# Shaping a nanobody against a HicB family antitoxin

Target sequence: MTQDQILVYPTIFEKNTDDPSGYYYTVTSPNIDGMVTEGTTRAEAALMAVDAIATMLDGEVYPPAQDPSDWQLAANESIVTLPLT

Starting nanobody: QVQLVESGGGLVQAGGSLRLSCAASGYTDSANTMGWYRQAPGKERELVAGIANRADFTYYADSVKGRFTISRDNAKNTVYLQMNSLKPEDTAVYYCAALQFTPSIDRYWGQGTQVTVSS

Predicted starting complex, target first:
């Protein structure tokens, strides 16, 4: 989907493999202070993260999207940019 | 407490269409992230389509993208899955789920509705 004016935020997906129940993903973002959610697949985690960001920003001034190229990522982490609009 | 009731399943020929509905009750003022999952015999339950509550965001599994459409009617507290161009590999029990945002995810499931696609 090509979108001209979408609000997007970079997030960090951490794959957690040490859980006795199997692996799952935790989603955080240095751009969105205090946001954390999870899912058992990347797709589920993305869906939950979009709603978590939207919930936390409700009634707030939206922060500018940061450039994640400087973020320090662990080996089990990846950047995923999520659209809110 | 949340109750989810799926409907609209049945037997359909390949290439046909079905529309699944998921009516939620027990809520008056909260909407949730909603998803349709399916489980074929001997396989794990998989997320097929999801719809965000507070953002304009939908998800589709690659196997159904372009054929299935998820939508929501908040006035009726109902989520729909329009399934077009059905294939025998779409045969499964389809479950509606409501997902609550928490530090951990709580999932509330319906009873499921059988979809059978004959060749």

The target was a HicB family antitoxin, or possibly one domain of it, from a type II toxin-antitoxin system of Lactobacillaceae. The site comprised a helical face from Ala43 to Ala54, with hydrophobic Leu47, Met48 and Val50 between acidic Glu44 and Asp51. Beside it lay a strand and its flanking residues, Val36 to Thr40, and a patch around Pro83 and Thr85.

The binder had 119 residues, numbered sequentially rather than by an antibody scheme, and three variable loops, CDR1 to CDR3. All structures and outcomes came from computation, not experiment. Each step applied mutations to the incumbent, the best design so far.

## CDR3 and its neighbouring loops

Step 1 introduced A55I in CDR2 and F101Y in CDR3. The starting nanobody could not be placed reliably on the target, so the old residues had no assignable contacts. The substitutions were predicted to reduce affinity. The variant could not be placed either, leaving no structural explanation.

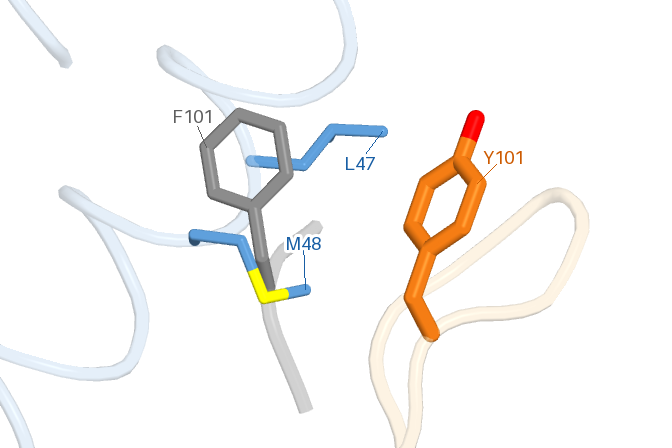
F101Y near target Leu47 and Met48, with the old binder laid onto the new pose; close-ups show old side chains in gray, new ones in orange and target residues in blue. Here and below, any dashes link polar atoms that lie close in one sampled model; the text counts only contacts that most of the models share.

Step 2 returned to the starting sequence with T33V in CDR1 and F101Y and I105L in CDR3. The variant was predicted to be strongly affinity-enhancing and became the incumbent. A defined binding mode appeared: Val33 lay against target Leu47 and Met48, Tyr101 along target Val36, Thr37 and Glu38, and Leu105 against target Gly39 and Met48. Exchanging threonine's hydroxyl for a methyl probably suited the hydrophobic helix face, although no single mutation could be credited.

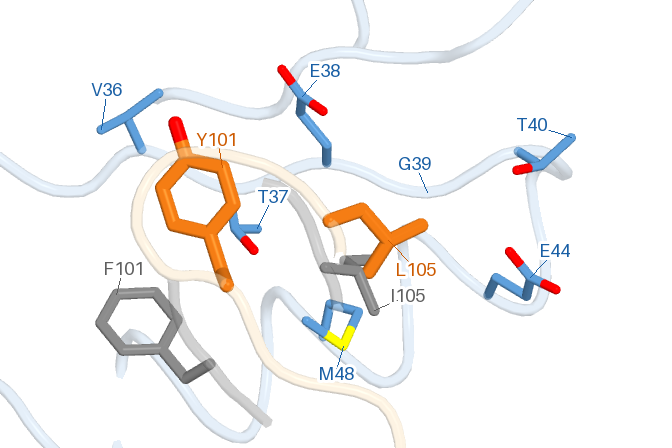
F101Y and I105L beside target Val36 to Thr40, Glu44 and Met48.

Step 3 made L99F and R107F. Leu99 had rested on target Glu44 and Met48, while Arg107 hydrogen-bonded to target Thr40 and formed a salt bridge with Glu44. Compared with the incumbent, the pair was predicted to reduce affinity sharply. No reliable complex emerged, plausibly because phenylalanine could replace neither of arginine's polar interactions.

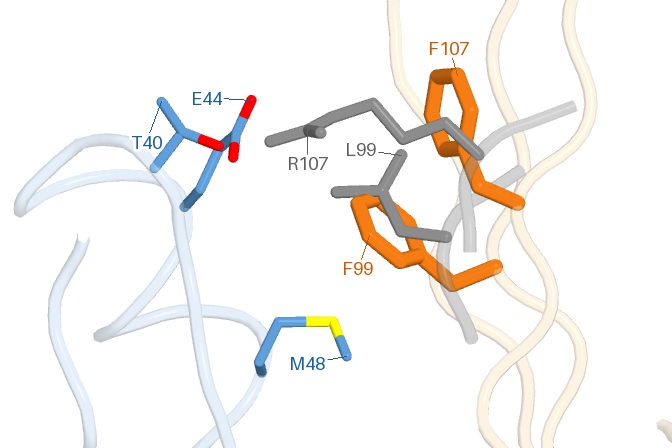
L99F and R107F, laid onto the earlier pose, near target Thr40, Glu44 and Met48.

## CDR2 and the target helix

Step 4 combined I51P and R54T. Ile51 had only grazed target Leu47, but Arg54 made a salt bridge and a backbone hydrogen bond to target Asp51, plus a hydrogen bond to target Thr55. In the computational screen, the pair was predicted to weaken binding greatly. The binder's position became uncertain. Threonine could not supply the positive charge, and proline may have distorted the strand leading into the loop.

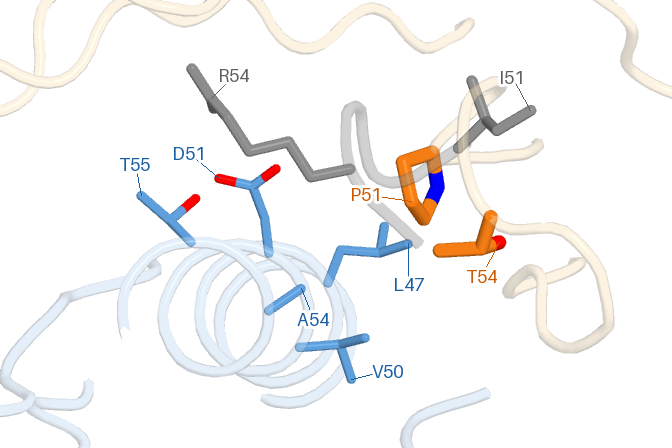
R54T and I51P, laid onto the earlier pose, near target Leu47, Asp51 and Thr55.

Step 5 introduced N53R, L99Y and Y101L. Asn53 had made a backbone hydrogen bond to target Asp51, Leu99 met target Glu44 and Met48, and Tyr101 covered the target strand. The predicted result was a large setback. Without a dependable complex, crowding by the two larger residues could not be distinguished from loss of the ring at position 101.

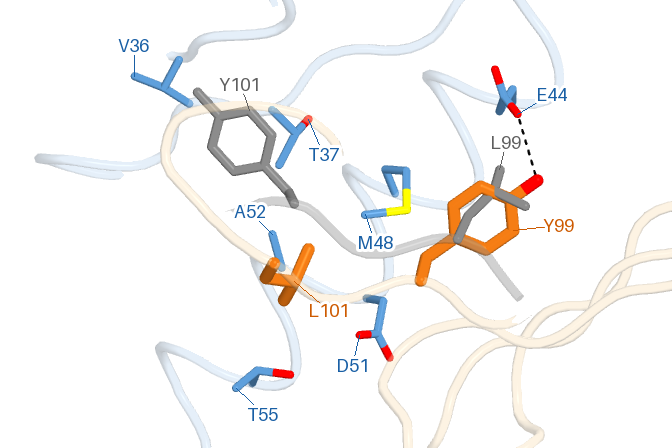
Y101L and L99Y with target residues including Val36, Thr37, Glu44 and Met48.

Step 6 made N32T, A55I and R107I. On the target, binder Asn32 had touched Met48 and hydrogen-bonded to Asp51, binder Ala55 had brushed Val50 and Ala54, and binder Arg107 had held Thr40 and Glu44. The substitutions greatly reduced predicted affinity. No clear binding mode survived, and the missing salt bridge was again a likely contributor.

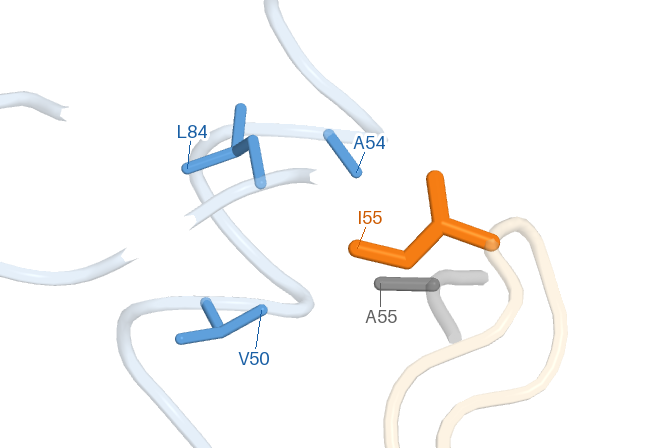
A55I near target Val50, Ala54 and Leu84.

Step 7 paired A52Y with F57V. Binder Ala52 had lightly touched target Leu47 and Asp51, while Phe57 lay across target Leu47, Val50 and Pro83. The variant was computed to be strongly affinity-lowering and could not be reliably positioned. Tyrosine was perhaps too large so near the helix, and valine too short to reach from helix to proline.

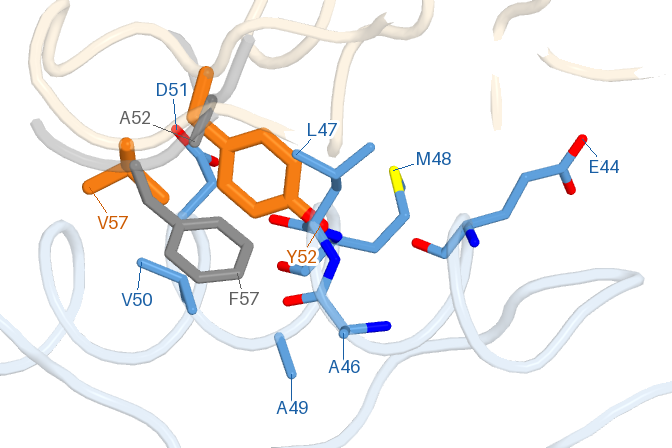
F57V and A52Y, laid onto the earlier pose, along the target helix around Leu47, Val50 and Asp51.

Step 8 introduced N32F, A52G and L105I. Asn32 had contacted target Met48 and Asp51, Ala52 skimmed the helix, and Leu105 met target Gly39 and Met48. Relative to the incumbent, affinity was predicted to fall steeply. The model gave no trustworthy contacts, so a bulky ring, a more flexible loop and altered side-chain branching all remained possible causes.

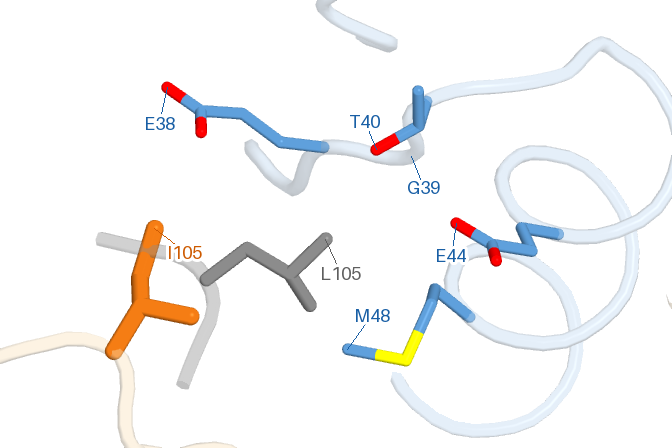
L105I, laid onto the earlier pose, near target Glu38, Gly39 and Met48.

Step 9 combined F57V, at the contact with target Leu47, Val50 and Pro83, and R107M, at the contact with target Thr40 and Glu44. The screen predicted much weaker binding, with no settled orientation. Methionine kept much of arginine's length but none of its charge, so the variant probably compromised a polar and a hydrophobic anchor together.

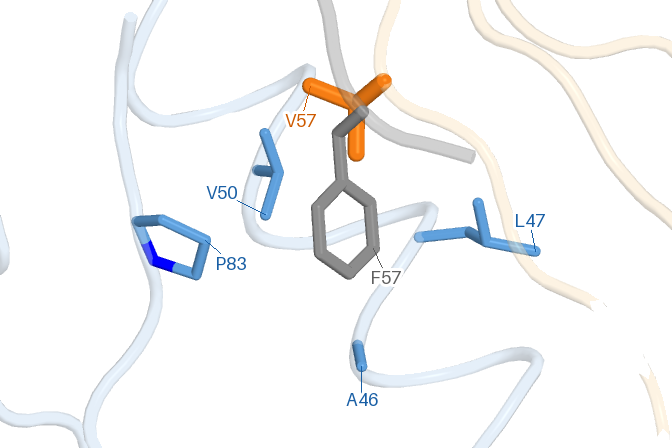
F57V, laid onto the earlier pose, near target Leu47, Val50 and Pro83.

## Across the strand and helix

Step 10 made N32T and Y101E. Asn32 had engaged target Met48 and Asp51, and Tyr101 target Val36 to Glu38. The prediction amounted to a setback. Thr32 kept the hydrogen bond to Asp51 but not the packing, and Glu101 hydrogen-bonded to target Thr37 while approaching the negatively charged Glu38. Binder Val33 and Ala55 gained helix contacts, whereas Arg54 lost its backbone bond to Asp51. Charge repulsion and reduced coverage of the strand probably outweighed the gains.

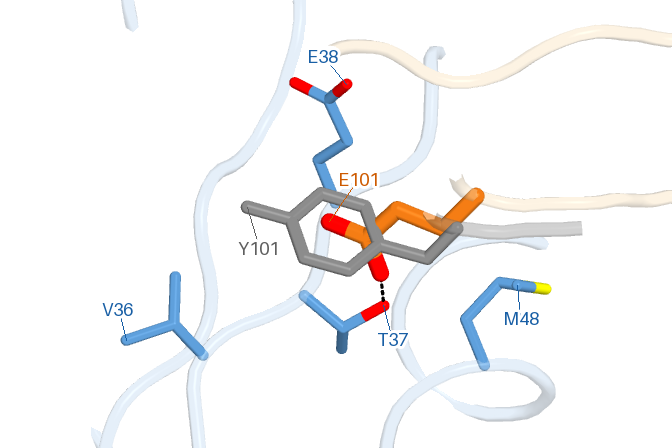
Y101E beside target Val36, Thr37, Glu38 and Met48.

Step 11 paired L99W, at the contact with target Glu44 and Met48, with Y101G, at the strand. The substitutions were predicted to reduce affinity severely. Trp99 retained leucine's partners, showing that a large ring could fit, but Gly101 made no lasting contact. Binder Asn32 also released target Met48 and Asp51, although Val33 reached Asp51. Stripping the side chain from the strand was a likely cost.

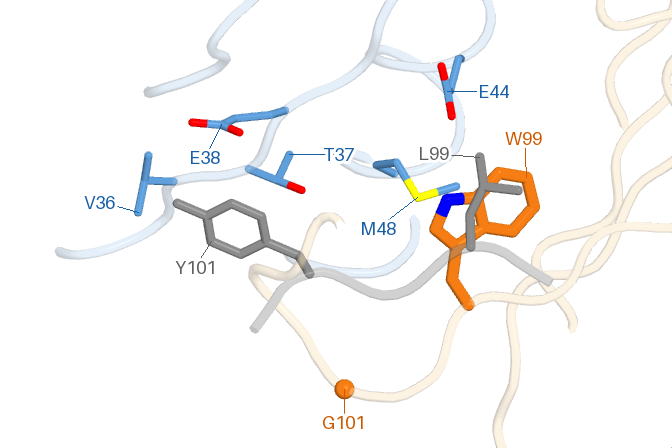
L99W and Y101G with target Val36 to Glu38, Glu44 and Met48.

Step 12 introduced F57N, L99E and S104Y. Phe57 had covered its hydrophobic patch, Leu99 met target Glu44 and Met48, and Ser104 just reached target Glu38. The variant was predicted to be strongly affinity-lowering and had no dependable placement. Asparagine probably matched the patch poorly, and Glu99 would have brought a negative charge beside Glu44.

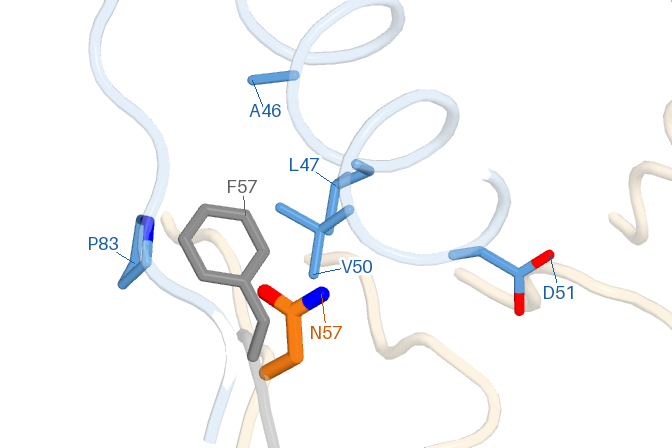
F57N, laid onto the earlier pose, near target Leu47, Val50 and Pro83.

## Around target Asp51

Step 13 made N53S and Q100K. Asn53 had formed a backbone hydrogen bond to target Asp51, and Gln100 had grazed target Met48. Compared with the design from step 2, the pair was predicted to enhance affinity, and both mutations were carried forward. Ser53 and Lys100 made the same contacts as their predecessors, so these did not explain the gain. Added positive charge near an acidic target may have helped.

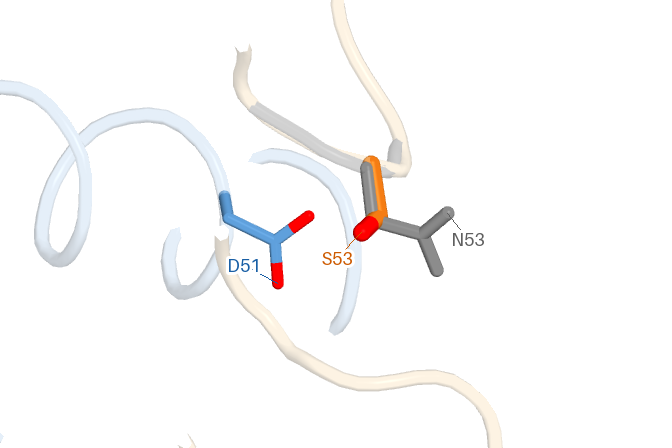
N53S beside target Asp51.

Step 14 added A52T and P103Y. Binder Ala52 now rested on target Asp51, while Pro103 had no persistent partner. The screen predicted stronger binding, and this variant became the incumbent. Thr52 touched both Val50 and Asp51 of the target, whereas Tyr103 remained unengaged. Binder Ser53 gained another hydrogen bond to Asp51, Val33 reached the same residue, and the binder's framework Leu47 met target Ala43, although Asn32 lost its contacts. A modestly larger residue at position 52 plausibly improved the fit, but an indirect effect of Tyr103 could not be excluded.

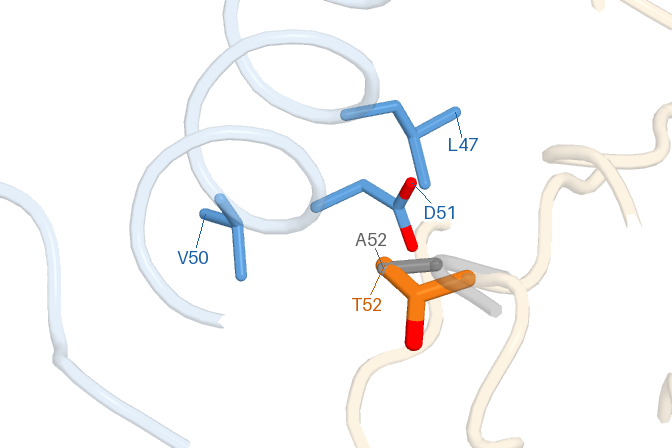
A52T beside target Leu47, Val50 and Asp51.

## Between the helix and target Pro83

Step 15 introduced T28P, A55I and F57Q. Binder Thr28 and Ala55 had no stable contacts in this incumbent, while Phe57 touched target Leu47, Val50, Pro83 and Thr85. The computed outcome was a large setback, with no reliable complex. Losing the ring was the most direct explanation, though the other mutations could have disturbed their loops.

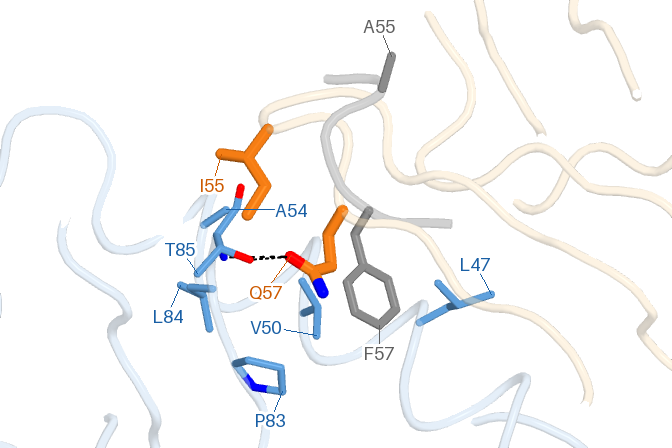
F57Q and A55I near target Leu47, Val50, Ala54 and Pro83 to Thr85.

Step 16 combined V33T and F57K. Val33 had lain against target Met48 and Asp51, and Phe57 across the patch from target Leu47 to Thr85. The substitutions were expected to reduce affinity greatly, and the binding mode became undefined. Both put polar groups where nonpolar side chains had packed, which probably made burial less favourable.

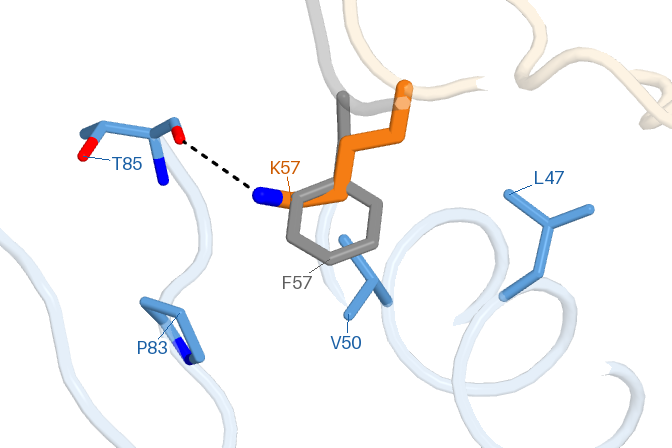
F57K near target Leu47, Val50, Pro83 and Thr85.

Step 17 paired F57Q, on that same patch, with S104G, where serine had brushed target Glu38. The variant was modelled as affinity-lowering. Gln57 touched target Val50 and hydrogen-bonded to the backbone of Pro83, while Gly104 had no consistent contact. Binder Thr52, Arg54 and Asp56 lost packing against target Val50, Ala54 and Thr85, respectively. The new hydrogen bond apparently did not compensate for a looser CDR2.

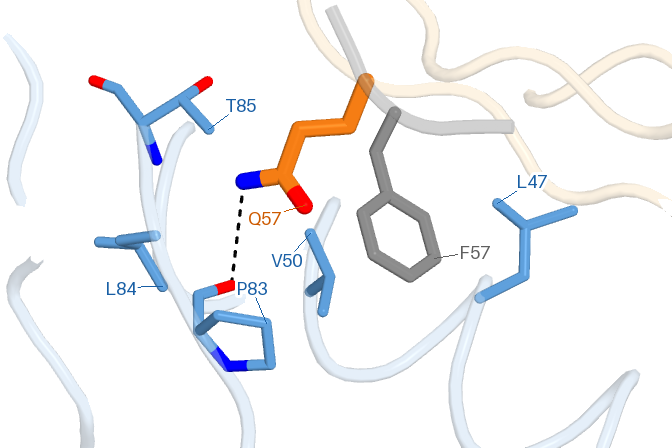
F57Q with target Leu47, Val50 and Pro83 to Thr85.

Step 18 made G50F, S53T and S104G. Gly50 and Ser104 had lightly touched target Leu47 and Glu38, respectively, and Ser53 had hydrogen-bonded to target Asp51. Against the incumbent, affinity was predicted to drop sharply. The binder could not be placed with confidence. A ring replacing glycine may have collided with the helix, or threonine's methyl may have disturbed the bonds to Asp51.

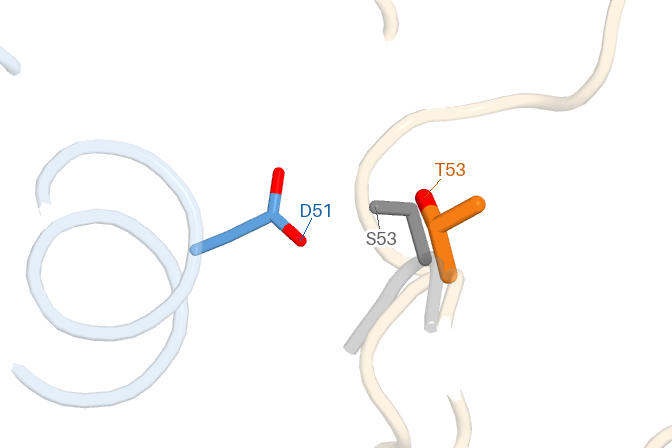
S53T, laid onto the earlier pose, beside target Asp51.

Step 19 combined F57Q with D106I. Phe57 had bridged the target helix and Pro83, whereas Asp106 had no regular partner. The screen predicted much weaker binding. Gln57 retained only target Val50, and Ile106 remained unengaged. Binder Asn32 regained helix contacts and Thr52 shifted from target Val50 to Leu47, while Val33 and Arg54 lost packing. Removal of the ring probably contributed again, but the contacts did not clearly explain why the penalty exceeded that of step 17.

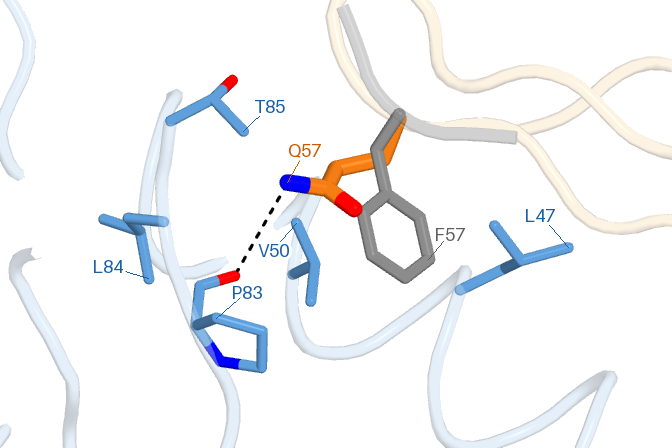
F57Q near target Leu47, Val50, Pro83, Leu84 and Thr85.

## The interface as a whole

The best design came from step 14 and carried T33V, A52T, N53S, Q100K, F101Y, P103Y and I105L. It was predicted to bind far better than the start, with moderate confidence in the modelled interface.

Final nanobody: QVQLVESGGGLVQAGGSLRLSCAASGYTDSANVMGWYRQAPGKERELVAGITSRADFTYYADSVKGRFTISRDNAKNTVYLQMNSLKPEDTAVYYCAALKYTYSLDRYWGQGTQVTVSS

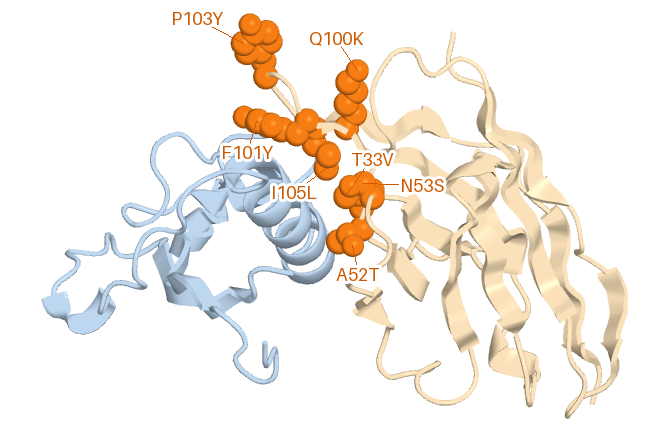
The final complex, with the target in pale blue, the binder in pale orange and side chains that differ from the start as orange spheres.

The predictions favoured a hydrophobic centre, with binder Val33, Leu99 and Leu105 around target Met48, flanked by two aromatic rings: Phe57 on target Leu47, Val50, Pro83 and Thr85, and Tyr101 along the target strand. Polar partners met the helix's acidic residues. Binder Arg107 and framework Tyr37 engaged target Glu44, while the small side chains of Thr52 and Ser53 fitted against target Asp51. At the edges, binder Leu47 and Tyr59 covered target Ala43, Arg54 rested on target Ala54, and Asp56 hydrogen-bonded to target Thr85.

The predictions disfavoured variants that removed the ring at binder position 57 or 101, neutralised Arg107, replaced Leu99, put bulky residues at binder position 50 or 52, or brought acidic side chains near target Glu38 or Glu44. Because mutations always came in groups, each preference remained an inference. Together they pointed to close nonpolar packing on the helix face, an aromatic residue on either side, and hydrogen-bond donors or positive charge at its carboxylates.